Scientist: A histidine stands out among the helices of this site, fitting for a bacterial HPt domain-containing protein, whose family relays phosphate through histidine.

The target is MQIDRARALQELGISEKLFNELLEIFIEQTESALKIFEETVYNKDYEEIRKNAHFIKGSAGNLRIDGIQGMAKEIERGAIEQQDIIVIKNNIGKLRVFFEEVKKEVSDG

The starting nanobody, numbered sequentially rather than by an antibody scheme, is QVQLQESGGGLVQAGGSLRLSCAASGNDFSSYIMGWYRQAPGKEREFVAAIFRLGSARYADSVKGRFTISRDNAKNTVYLQMNSLKPEDTAVYYCASVGGEYWGQGTQVTVSS

Colleague: Every structure and change in binding here is computed, not measured. Each variant is compared with the template, the best design so far.

Scientist: The binder's Ser56, in CDR2, rests against the target's Ile25. What does Ser56→Tyr do?

Colleague: Predicted affinity is about the same, so the template stays. Tyrosine keeps Ile25 and reaches the target's Glu28, apparently for no net benefit.

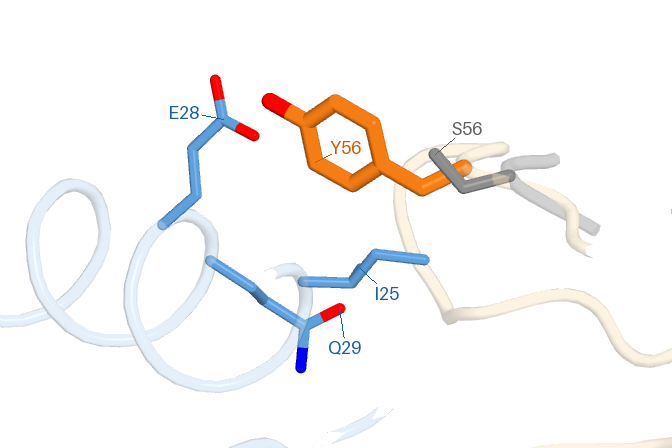
Ser56→Tyr near the target's Ile25, Glu28 and Gln29, with the old side chain gray, the new one orange and target residues blue. In every panel, a dashed line is a polar contact in that particular model; the text goes by what most predictions agree on, which may be fewer bonds.

Scientist: And Ser31→Lys in CDR1, where serine touches and hydrogen-bonds to the target's His54?

Colleague: It is predicted to bind more weakly. No reliable pose emerges, but a long, charged side chain may not fit so near the target's helix.

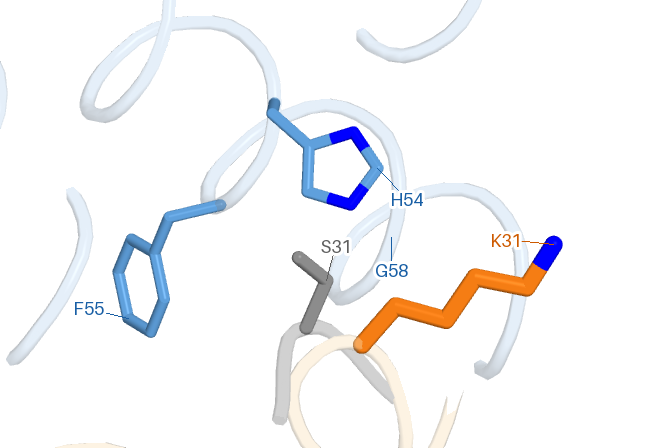
Ser31→Lys beside the target's His54, Phe55 and Gly58.

Scientist: Val98 in CDR3 makes a backbone hydrogen bond to the target's Asn62. What about Val98→Ala?

Colleague: Predicted affinity is lower, and the pose is uncertain. Alanine can make the same backbone bond, so lost hydrophobic bulk may be responsible.

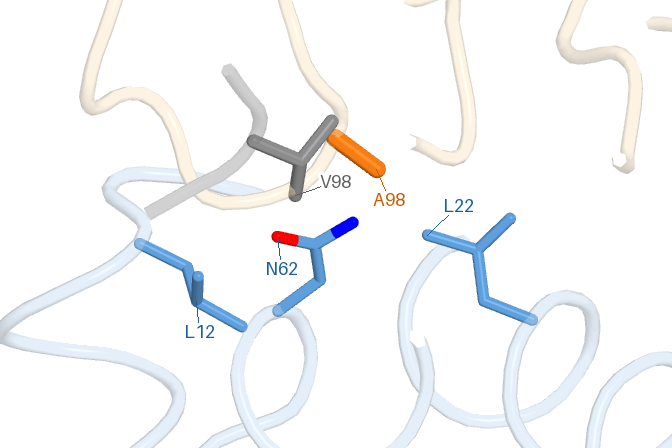
Val98→Ala with the target's Leu12, Leu22 and Asn62.

Scientist: Take Ser31→Met + Ile33→Leu + Val98→Glu. Besides the contacts we've covered, CDR1's Ile33 lies against the target's Ser59, Asn62 and Leu63, with a backbone hydrogen bond to Asn62.

Colleague: That is a poorer predicted binder, with no dependable pose. The three mutations' effects can't be separated.

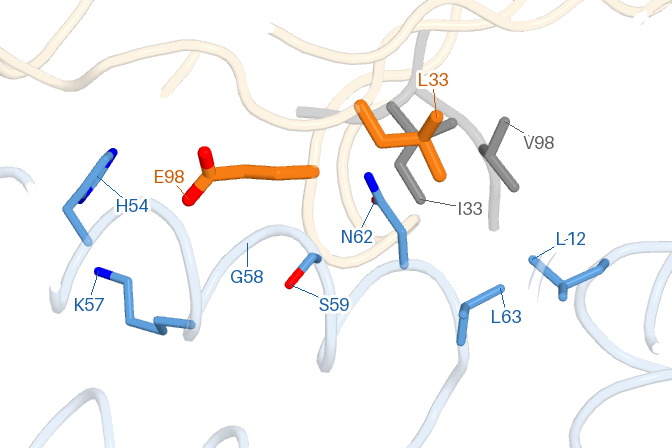
Ile33→Leu + Val98→Glu near the target's Leu12, Ser59, Asn62 and Leu63.

Scientist: Ala50 in CDR2 only grazes the target's Leu22. How does Ala50→Asp fare?

Colleague: The modelled interface deteriorates. The placement is unclear, though burying a charge beside leucine would plausibly be costly.

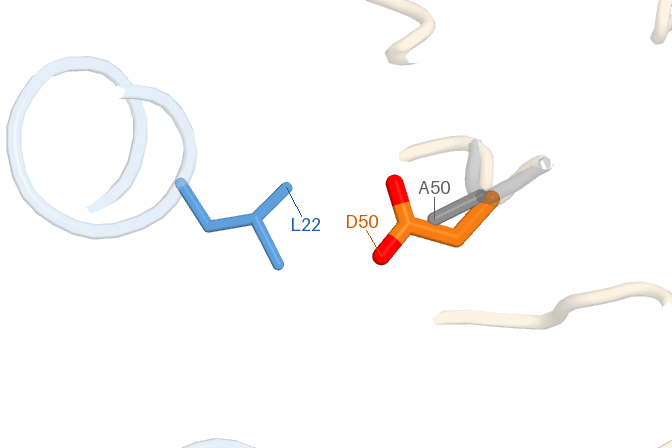
Ala50→Asp, laid onto the template's pose, beside the target's Leu22.

Scientist: What of Ile33→Ser alone, at the contact with the target's Ser59, Asn62 and Leu63?

Colleague: Weaker binding is predicted, without a settled pose. Serine probably cannot replace isoleucine's nonpolar surface against Leu63.

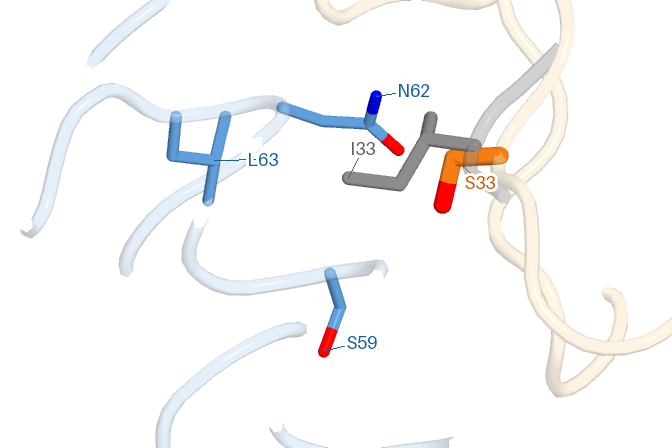
Ile33→Ser, laid onto the template's pose, near the target's Ser59, Asn62 and Leu63.

Scientist: And Val98→Leu, where valine has its backbone bond to the target's Asn62?

Colleague: Predicted affinity is far higher, and this becomes the template. Leucine keeps that bond and settles against the target's Leu12 and Asn62, its longer reach probably filling hydrophobic space. The gain comes even though the binder's Ser31 loses its hydrogen bond to His54.

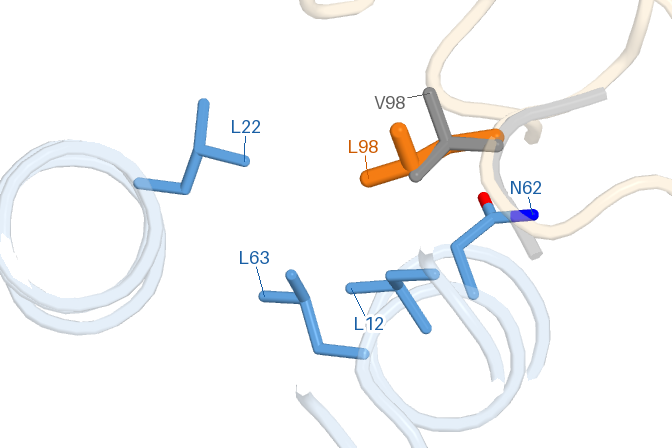
Val98→Leu among the target's Leu12, Leu22, Asn62 and Leu63.

Scientist: Arg53 in CDR2 leans on the target's Phe55. What happens with Arg53→Gly?

Colleague: The variant is predicted to bind more weakly. Glycine hardly reaches Phe55. The binder's Leu54 picks up the target's Gln29 and Phe55, and Ser31 meets His54, but these seemingly don't replace arginine's long side chain against the ring.

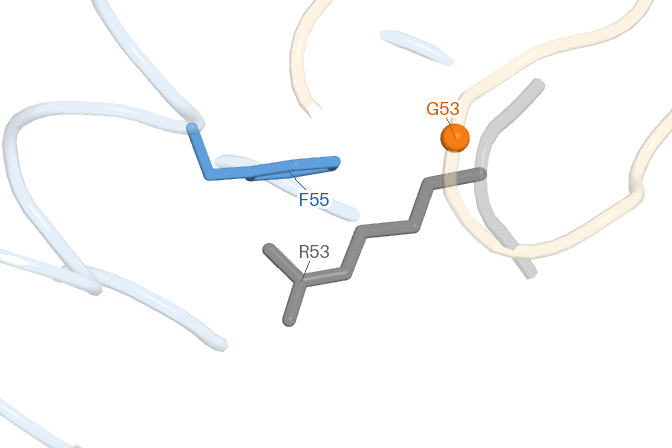
Arg53→Gly beside the target's Phe55.

Scientist: How about Ile33→Asn, again facing the target's Ser59, Asn62 and Leu63?

Colleague: Predicted affinity is far lower, and no pose is trustworthy. Asparagine is nearer isoleucine's size than serine is, which suggests this spot needs nonpolar character as well as bulk.

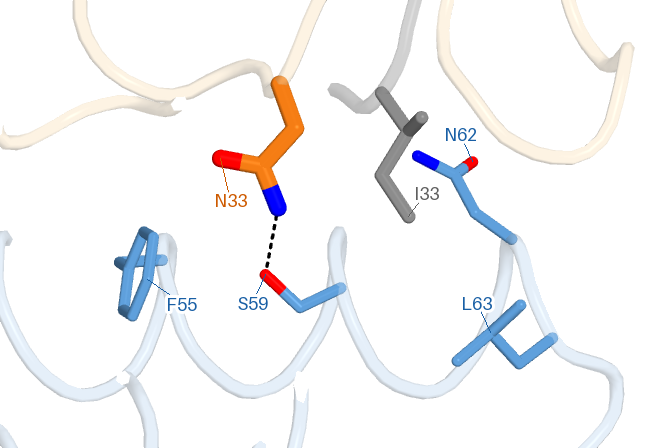
Ile33→Asn with the target's Phe55, Ser59, Asn62 and Leu63.

Scientist: Phe52 in CDR2 nestles among the target's Leu22, Ile25, Phe26 and Gln29. What does Phe52→Trp give?

Colleague: A much poorer predicted binder. Its pose is unresolved, but this largely hydrophobic pocket may be too snug for a double ring.

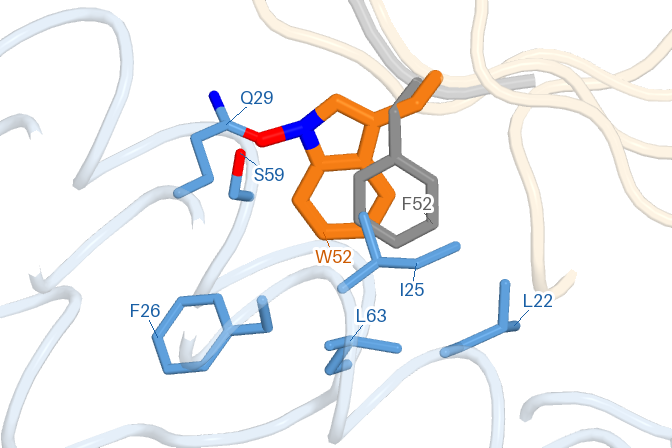
Phe52→Trp amid the target's Leu22, Ile25, Phe26 and Gln29.

Scientist: Ser31 now only brushes the target's His54, Phe55, Gly58 and Ser59. What about Ser31→Thr?

Colleague: The modelled interface deteriorates sharply. Threonine sits against His54, and the binder's Leu54 gains the target's Gln29, so the contacts don't explain the loss. Perhaps even an added methyl crowds this position.

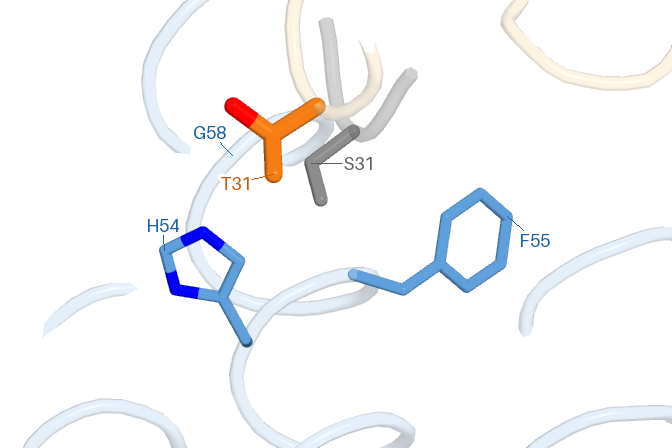
Ser31→Thr near the target's His54, Phe55 and Gly58.

Scientist: Consider Asp28→Asn + Phe52→Trp + Arg53→Trp. Asp28, in CDR1, touches and hydrogen-bonds to the target's His54, while Phe52 fills its pocket and Arg53 covers Phe55.

Colleague: It is predicted to bind far more weakly, with no clear pose. Phe52→Trp could account for that alone, so we learn little about the other two mutations.

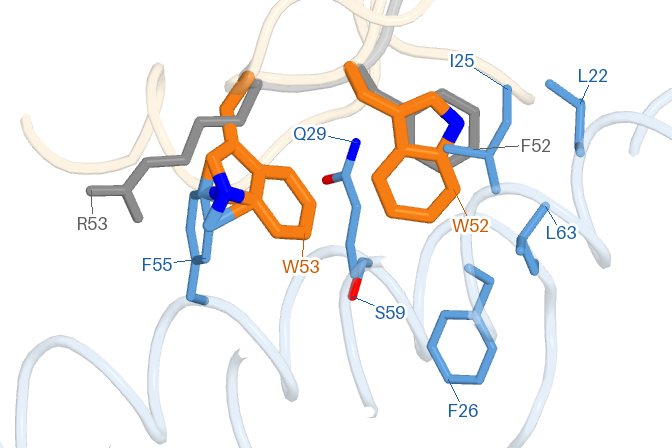
Phe52→Trp + Arg53→Trp near the target's Leu22, Ile25, Phe26, Gln29 and Phe55.

Scientist: And Asp28→Glu, at that same hydrogen bond with the target's His54?

Colleague: Predicted affinity is higher, and the template now takes Glu28 alongside Leu98. The His54 contact and hydrogen bond persist, so no new partner explains it. The longer side chain may present its carboxylate at a better angle.

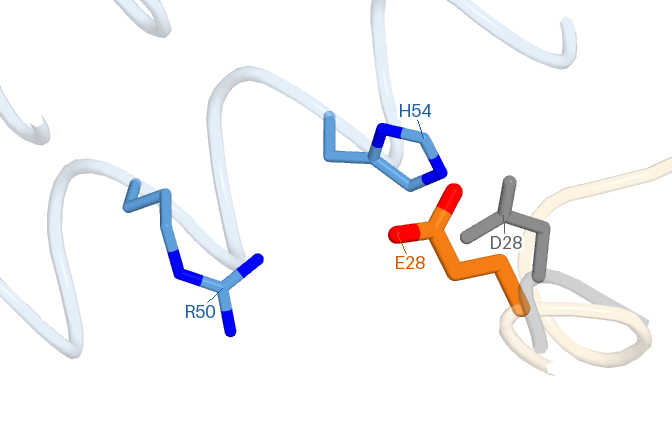
Asp28→Glu with the target's Arg50 and His54.

Scientist: What about Ser31→Ile + Ile33→Leu + Leu98→Val? Ser31 skims the target's His54 region, Ile33 meets Ser59, Asn62 and Leu63, and Leu98 meets Leu12 and Asn62.

Colleague: Predicted affinity falls steeply, and the pose is in doubt. Undoing Leu98 probably contributes, as may enlarging Ser31, but Ile33→Leu can't be judged separately.

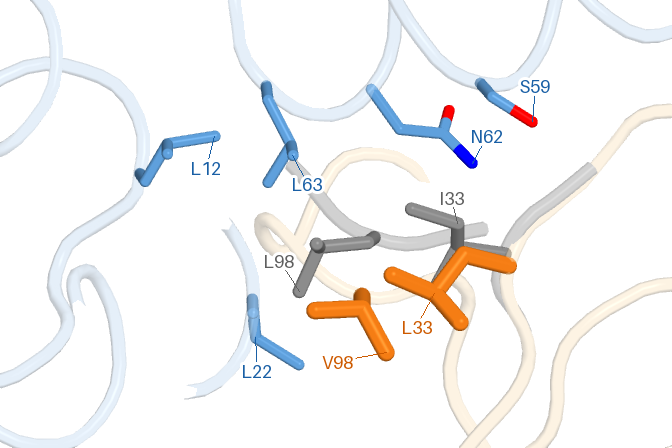
Ile33→Leu + Leu98→Val near the target's Leu12, Leu22, Ser59, Asn62 and Leu63.

Scientist: Then Ser30→Asp + Ser56→Asn + Gly100→Ser? Ser56 touches the target's Ile25, while Ser30 in CDR1 and Gly100 in CDR3 have no lasting contact.

Colleague: This is predicted to bind more tightly and becomes the template. Asp30 grazes the target's His54, Asn56 keeps Ile25, and Ser100 still has no steady partner. Elsewhere, the binder's Ser31 rests on His54 and forms a backbone-to-backbone hydrogen bond with Ser59, and its Leu54 meets Phe55, although its Tyr37 loses a hydrogen bond to Leu12's backbone. The loops may sit better, but no single mutation can take the credit.

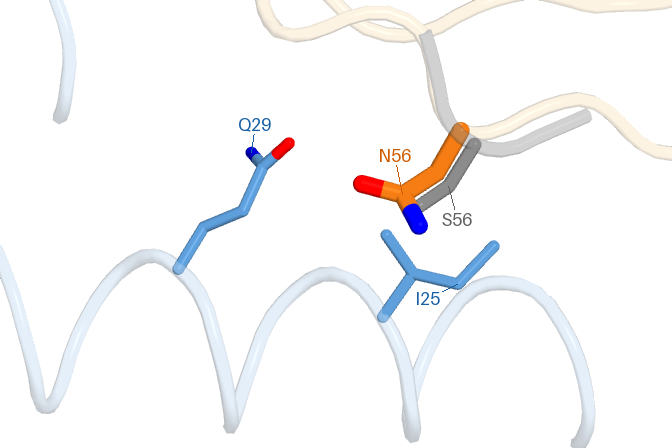
Ser56→Asn beside the target's Ile25 and Gln29.

Scientist: And Phe52→Tyr + Arg53→Tyr + Leu98→Tyr, replacing the residues in the target's Leu22 pocket, on Phe55 and against Leu12?

Colleague: It is a far poorer predicted binder, lacking a convincing pose. Tyrosine's bulk or hydroxyl may suit these largely nonpolar spots badly, though which mutation matters is unknown.

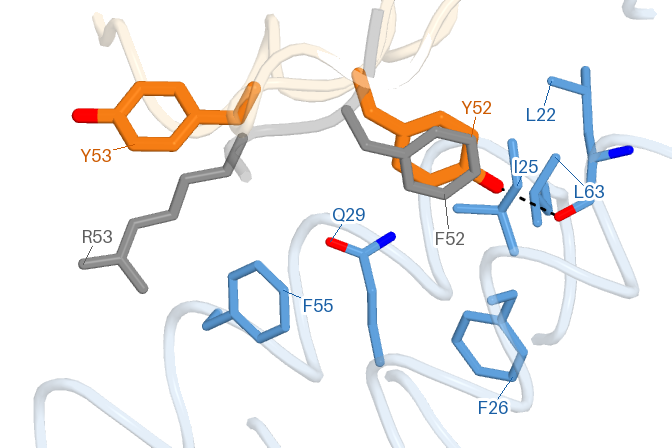
Phe52→Tyr + Arg53→Tyr near the target's Leu22, Ile25, Phe26, Gln29 and Phe55.

Scientist: Which design comes out best overall?

Colleague: The one carrying Asp28→Glu + Ser30→Asp + Ser56→Asn + Val98→Leu + Gly100→Ser. Its interface is confidently modelled, and its predicted affinity is far higher than at the start.

Its sequence is QVQLQESGGGLVQAGGSLRLSCAASGNEFDSYIMGWYRQAPGKEREFVAAIFRLGNARYADSVKGRFTISRDNAKNTVYLQMNSLKPEDTAVYYCASLGSEYWGQGTQVTVSS

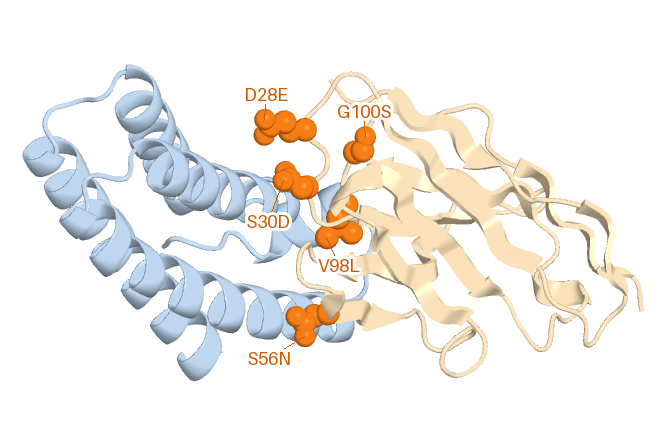
The final complex, with the target pale blue, the binder pale orange and side chains that differ from the start as orange spheres.

Scientist: So what does this target want from a binder?

Colleague: The predictions favor well-fitted hydrophobic side chains: the binder's Phe52 in the pocket of Leu22, Ile25 and Phe26, Ile33 against Leu63, and Leu98 reaching Leu12. Around the target's His54 and Phe55, they favor glutamate at binder position 28, a small serine at 31 and arginine over glycine at 53. Position 56 seems more tolerant.

Other contacts persist without being tested: the binder's Phe47 on Ile14 and Leu18, Tyr32 on Gly58, and Arg58's salt bridge with Glu21. Backbone hydrogen bonds also run from binder residues 33 and 98 to Asn62, and from Gly99 to Arg64.

The predictions argue against enlarging Ser31, putting serine or asparagine at 33, aspartate at 50 or tryptophan at 52, and shortening the side chain at 98.